Tuning a minibinder against a ribosomal protein domain

The starting design is an 84-residue minibinder that lays one strand alongside a strand of its target and rests a helix nearby. The target is a ribosomal protein eL8/eL30/eS12/Gadd45 domain-containing protein. All structures and outcomes here are computed, not measured, so real binding may differ.

Target sequence: MSDGETLPPTLNEVMRRKVLGLVGLGARGRLVVIGVEQTKIAAQKGSLQLVLVAQDVSRHSLEKVVPVLRARKVEMVEWPSAAELGGAVGRDTTATIGIVDQALARGIRGAMAGATPAGDATRVSR

Starting binder: MTLRERFVAEGERLREKYPRVKIETEFENENVGSIFVELEGIGRLYYFVDLRNEEKFDKTIAAADAYIKKVDRMVKFEEALAAQ

Predicted structure:
Amino acid sequence: MSDGETLPPTLNEVMRRKVLGLVGLGARGRLVVIGVEQTKIAAQKGSLQLVLVAQDVSRHSLEKVVPVLRARKVEMVEWPSAAELGGAVGRDTTATIGIVDQALARGIRGAMAGATPAGDATRVSR
Amino acid sequence: MTLRERFVAEGERLREKYPRVKIETEFENENVGSIFVELEGIGRLYYFVDLRNEEKFDKTIAAADAYIKKVDRMVKFEEALAAQ
């Protein structure tokens, strides 16, 4: 009861917040493309480093973009929701965010792997 | 050994090396293989491996291996915390 009043965010919550923050910064810096059509165009141009694909959109909706990502061998992750992705970039929803910038993609990959201060904090306690 | 044969072997190697991480492999077509990495609490990360170009094949496998290693360390770390 008492010790739970200020629980730290779970690792998943920390990773989600960091990834979405990076996506938002990327959008303001024009380091990402937003939505299926822009993602397809960027994939065909060979400018994508990583694609976030919403996990809650239909397979049918994704059939227009995933084959292009596969053919161009663009790394992708199905996560998080369309609403979360949209919210990060100032929209209601979006099915995809394409990451163009290499450094931004590395930061997002790191956050998804859990490479955060949380691991360091645990190590410091001993 | 063909890149298709190497792809199968690499999938088996990655699963043996990183048993704490769920890793699946699949042939998409003649030119592309997929490595699927389940990221707990997130979703499925896809690497699309070139089966026609050895340099690109090697680069993608190395990138996947390095990333899975990071995931494995975090899973191992979390397991150690839960045991305490």
């Amino acid at each position: 009861m008492s010790d739970g009043e200020t629980l730290p965010p779970t690792l998943n919550e920390v990773m989600r917040r960091k990834v979405l923050g990076l996506v938002g910064l990327g959008a303001r810096g024009r380091l990402v493309v937003i939505g299926v059509e822009q993602t397809k165009i960027a994939a065909q141009k060979g400018s994508l480093q990583l694609v976030l694909v919403a996990q809650d959109v239909s397979r049918h909706s994704l059939e227009k973009v995933v084959p292009v990502l596969r053919a161009r061998k663009v790394e992708m992750v199905e996560w998080p929701s369309a609403a979360e992705l949209g919210g990060a970039v100032g929209r209601d929803t979006t099915a995809t965010i394409g990451i163009v910038d290499q450094a931004l993609a590395r930061g997002i990959r790191g956050a998804m792997a859990g490479a955060t201060p949380a691991g360091d904090a645990t190590r410091v306690s001993r | 050994m063909t890149l298709r044969e190497r792809f199968v072997a690499e999938g088996e190697r990655l699963r043996e090396k990183y048993p704490r991480v769920k890793i699946e492999t699949e042939f998409e077509n003649e030119n592309v293989g997929s490595i699927f990495v389940e990221l707990e609490g997130i979703g499925r990360l896809y690497y699309f491996v070139d089966l026609r170009n050895e340099e690109k094949f090697d680069k993608t496998i190395a990138a996947a291996d390095a990333y899975i290693k990071k995931v494995d360390r975090m899973v191992k770390f979390e397991e150690a915390l839960a045991a305490q």

The binder's R44 and Y46 form backbone hydrogen bonds with target E78 and M76. Around this pairing, binder E28 and F48 meet target R70, while the binder helix carrying Y67 lies against target R109 and A113. Each candidate mutates the current lead, which is initially this design.

How does E to F at position 28 alter the interaction? Prediction: it is greatly diminished. Phenylalanine still touches target R70 but cannot form glutamate's salt bridge, suggesting that the negative charge matters. Some contacts with target M112 and A113 also disappear.

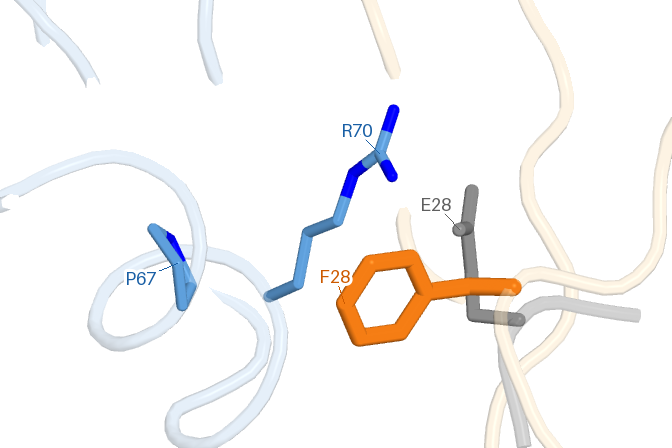
E to F at position 28 near target P67 and R70, with the old side chain gray, the new one orange and target residues blue. Throughout, dashed lines are the polar contacts of just the one model drawn; the text counts only contacts that most of the models share.

Does R to D at position 44 reduce binding? Prediction: yes, severely. Binder R44 pairs its backbone with target E78, whereas the mutant has no reliable placement. Repulsion between aspartate and that glutamate is a plausible cause.

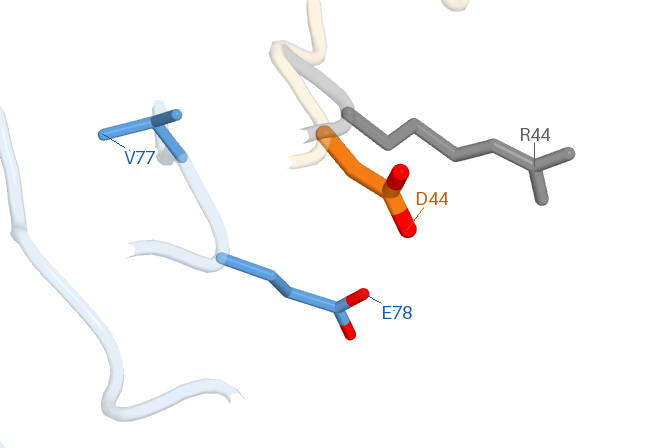
R to D at position 44, overlaid on the earlier pose beside target V77 and E78.

Is the candidate with Y to F at position 47 expected to bind more strongly? Prediction: no, more weakly. Both rings rest against target E75, so the contacts do not explain the cost of removing the hydroxyl.

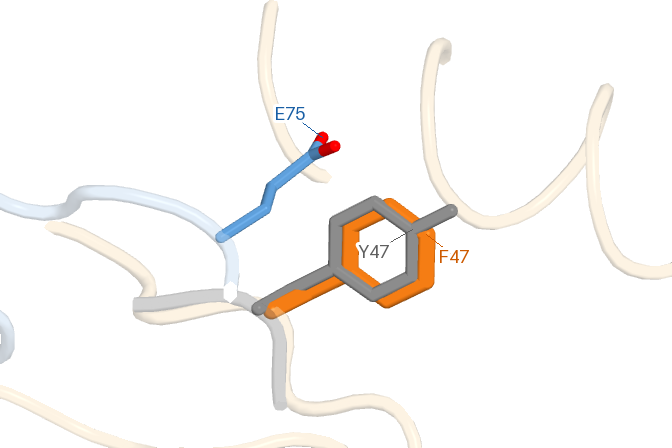
Y to F at position 47 beside target E75.

What does L to A at position 45 do to the interaction? Prediction: it weakens sharply. Leucine sits against target E75 and V77, and alanine is probably too short to fill that space. The model cannot settle on a bound arrangement.

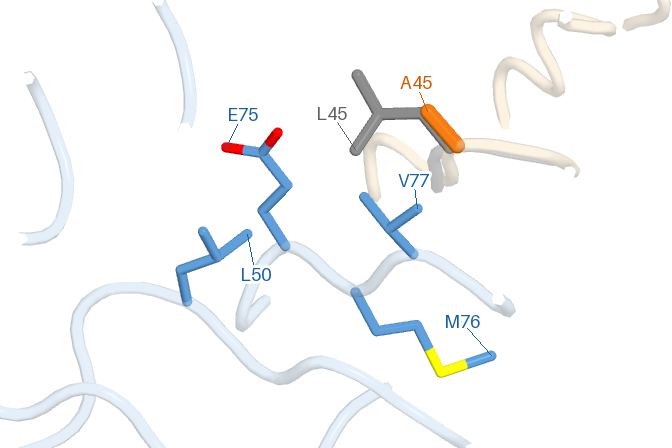
L to A at position 45 with target L50, E75, M76 and V77.

Do F to G at position 48 and D to A at position 50 reduce binding? Prediction: yes, drastically. The pair removes a ring nestled among target L69, R70, K73, V74 and M76, along with a salt bridge to target K73. No convincing complex remains, and either loss could be responsible.

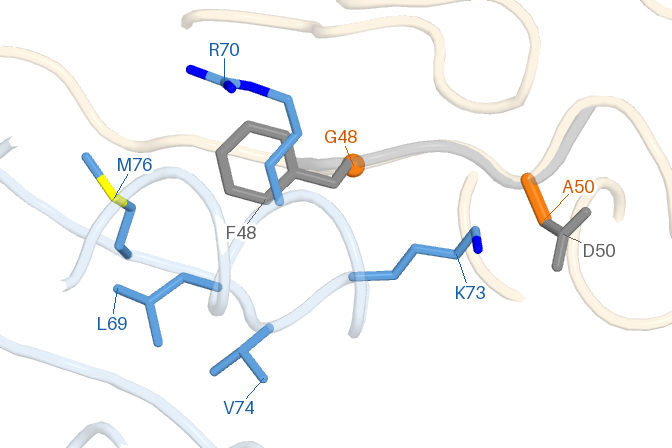
F to G at position 48 and D to A at position 50, overlaid on the earlier pose near target L69, R70, K73 and M76.

Are Y to T at position 46 and D to S at position 50 expected to strengthen binding? Prediction: yes, and this candidate becomes the current lead. Threonine, which suits strands, keeps the backbone bond to target M76 but gives up tyrosine's other contacts with target M76 and E78. Serine touches target K73 without a salt bridge. The binder shifts, and its R44 gains a salt bridge to target E78. That may offset the losses, though neither mutation can be credited alone.

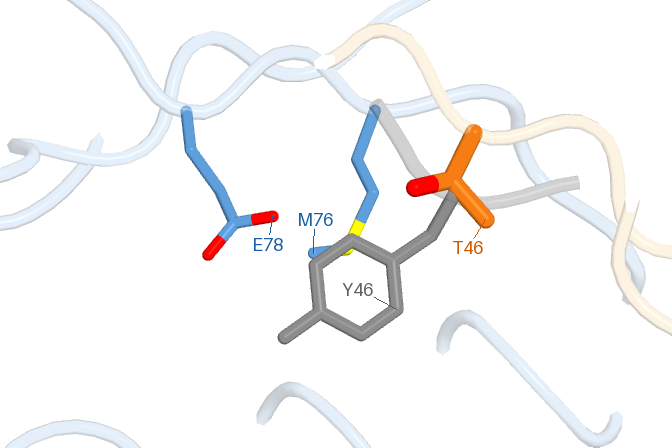
Y to T at position 46 beside target M76 and E78.

How do E to K at position 28 and Y to F at position 67 affect the interaction? Prediction: it is much weaker. Lysine brings a positive charge toward target R70, while phenylalanine lacks the hydroxyl for bonding to the target backbone at R109 and A113. The binder's placement becomes uncertain. Charge repulsion is a likely contributor, but this candidate cannot separate the two effects.

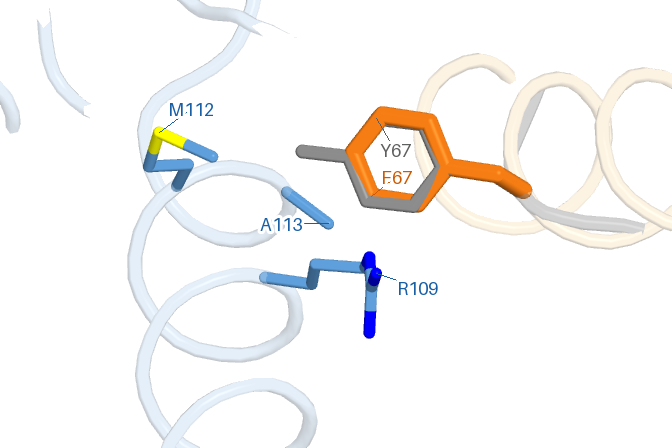
Y to F at position 67, overlaid on the earlier pose near target R109, M112 and A113.

Does K to N at position 70 reduce binding? Prediction: yes, by a wide margin. Either residue only grazes target A113, so the local contacts explain little. The binder moves, its Y67 losing hydrogen bonds and its I42 reaching target N12, which hints at an indirect effect on the overall fit.

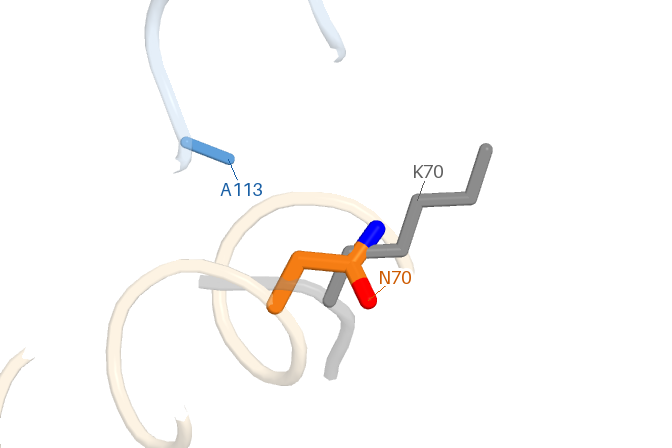
K to N at position 70 near target A113.

Is L to F at position 45 predicted to give tighter binding? Prediction: no, far weaker binding. In the current lead, leucine touches target V77, and the ring adds target L50, E75 and R109. However, the binder shifts and its Y67 loses hold of target R109. The extra bulk seems to disturb the surrounding interface.

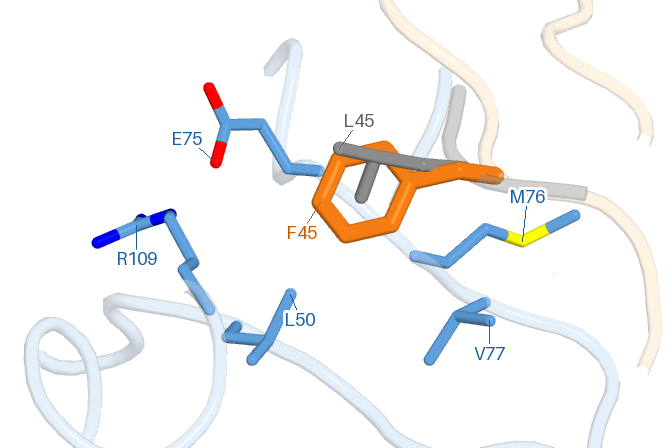
L to F at position 45 among target L50, E75, V77 and R109.

How does L to V at position 45 change the interaction? Prediction: it is strongly diminished. Valine keeps target V77 and adds E75, but binder V32 separates from target R70, and binder Y67 from target R109. A shorter side chain that branches near the backbone may force a less favorable seating.

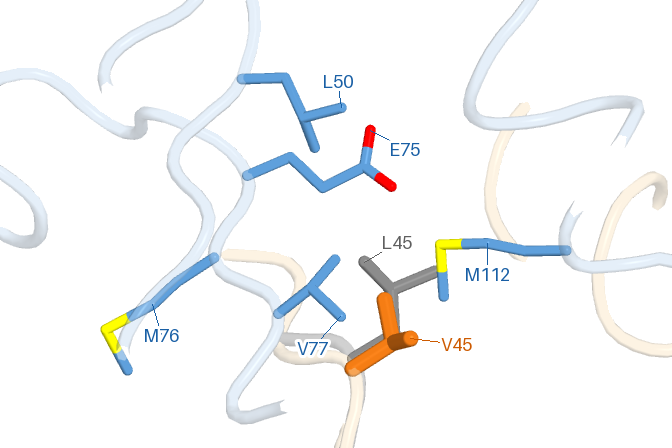
L to V at position 45 among target L50, E75, V77 and M112.

Does E to Q at binder position 78 reduce binding? Prediction: no, it increases it, and the mutation joins the current lead. This helix residue trades contact with target L11 for L7, and the binder adjusts so that its L45 regains target E75. A neutral amide may be easier than a charge to accommodate beside these leucines.

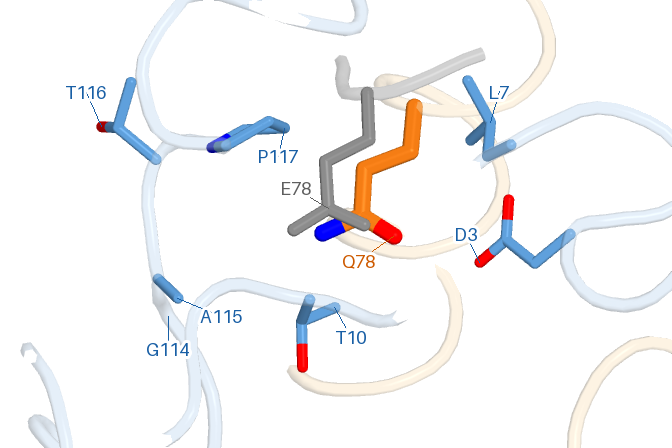
E to Q at position 78 near target L7, T10 and T116.

Should Y to W at position 67 make the modelled binding stronger? Prediction: no, it appears much weaker. Tryptophan keeps the hydrogen bond to target R109 and adds contact with target M112, but loses the bond to target A113. The binder also moves, suggesting that the larger ring fits poorly against this helix.

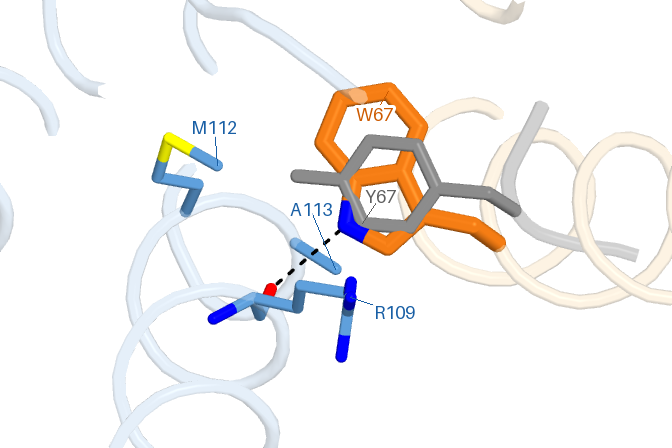
Y to W at position 67 against target R109, M112 and A113.

What happens to the interaction with T to K at position 46 and V to I at position 71? Prediction: it falls off steeply. Lysine retains the backbone bond to target M76 and adds packing there, while isoleucine touches target A113 as valine did. The binder repositions and gains contacts with target L11 and M15. None of this explains the drop or singles out either mutation.

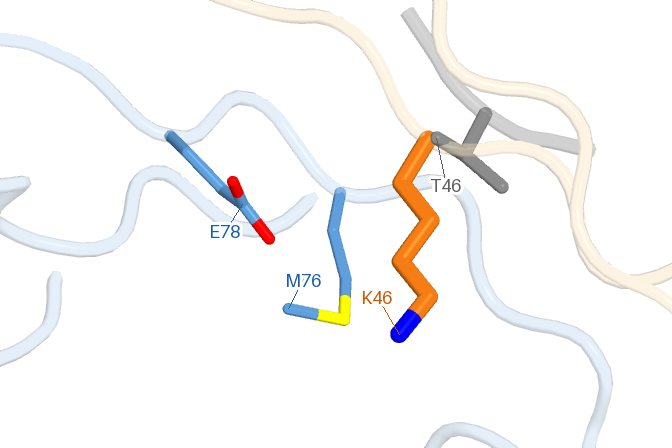
T to K at position 46 beside target M76 and E78.

Does E to P at position 40 weaken binding? Prediction: no, it strengthens it, and the current lead takes on the proline. Glutamate in this binder loop has no consistent partner, whereas proline rests against target T116 and P117. Its ring restricts the backbone, so it may steady the loop as well as add contact.

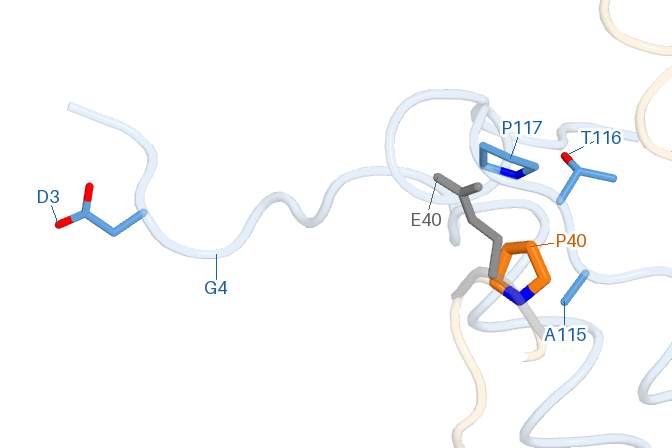
E to P at position 40 near target A115, T116 and P117.

Is the candidate with F to Q at position 48 predicted to bind more tightly? Prediction: no, it appears weaker. Glutamine still reaches target R70 and K73 but loses L69, V74 and M76. A polar side chain is probably a poor match for that hydrophobic patch.

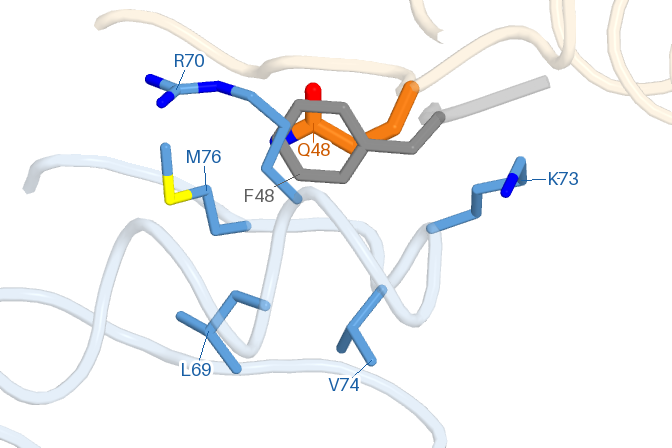
F to Q at position 48 among target L69, R70, K73, V74 and M76.

How does E to D at position 28 alter the interaction? Prediction: it stays about the same, so the current lead stands. Aspartate preserves both the packing and the salt bridge with target R70. Charge appears to matter more here than side-chain length.

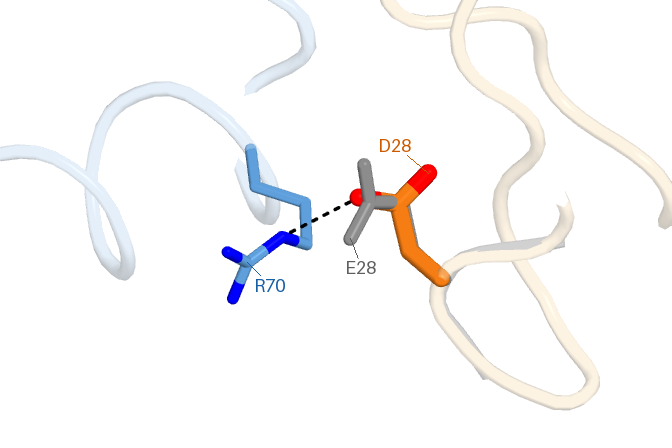
E to D at position 28 beside target R70.

Does T to I at position 46 reduce binding? Prediction: no, binding holds roughly level, and the current lead keeps threonine. The backbone bond to target M76 persists, and isoleucine's extra packing against target M76 and E78 brings no clear benefit. Both residues favor strands, which may explain their similarity.

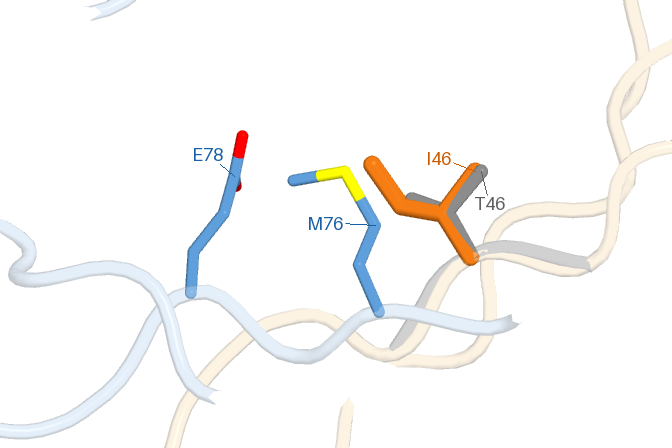
T to I at position 46 beside target M76 and E78.

Are S to D at position 50 and Y to F at position 67 expected to improve binding? Prediction: no, it appears comparable, and neither is kept. Aspartate restores the salt bridge to target K73. Phenylalanine stays against target R109 and A113 without hydrogen bonding to them. The effects may cancel or both be small, but those hydrogen bonds seem dispensable in this setting.

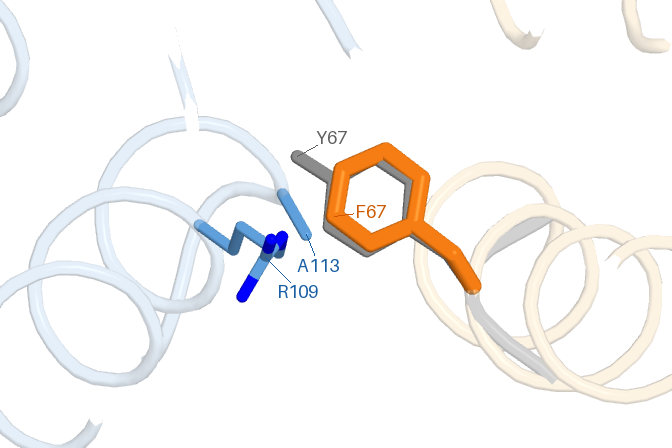
Y to F at position 67 near target R109 and A113, with the old binder overlaid on the new pose.

The best design overall carries E to P at position 40, Y to T at position 46, D to S at position 50 and E to Q at position 78. Its interface is modelled with confidence, and it ranks far above the start in the predictions.

Final binder: MTLRERFVAEGERLREKYPRVKIETEFENENVGSIFVELPGIGRLTYFVSLRNEEKFDKTIAAADAYIKKVDRMVKFQEALAAQ

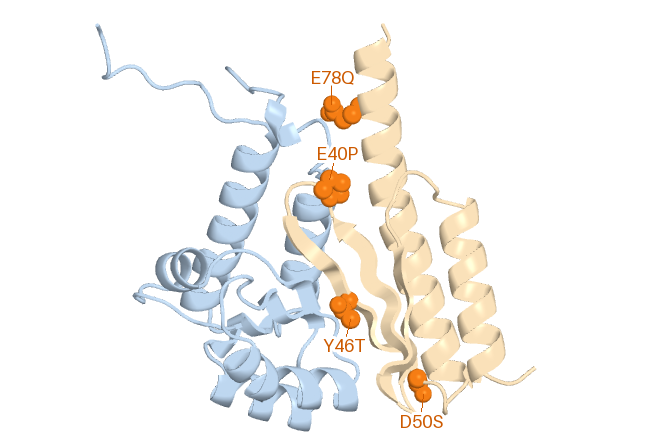
The final complex, with the target pale blue, the binder pale orange and side chains that differ from the start as orange spheres.

For this target, the predictions favor a binder strand whose backbone pairs with target M76 and E78. Along that strand they prefer arginine at 44, facing target E78, and leucine at 45, where alanine, valine and phenylalanine all fare much worse. Tyrosine is preferred at 47, and phenylalanine at 48 covers the target's hydrophobic patch. Threonine or isoleucine serves at 46, alongside serine at 50.

Elsewhere on the binder, they favor an acidic residue at 28 for target R70, proline at 40, lysine at 70, glutamine at 78 and a tyrosine-sized ring at 67 against the target helix. They argue against losing the negative charge at 28, introducing one at 44, removing the ring at 48 or enlarging the one at 67. Added contacts alone are a poor guide, since several candidates gain them and are still predicted to bind far more weakly.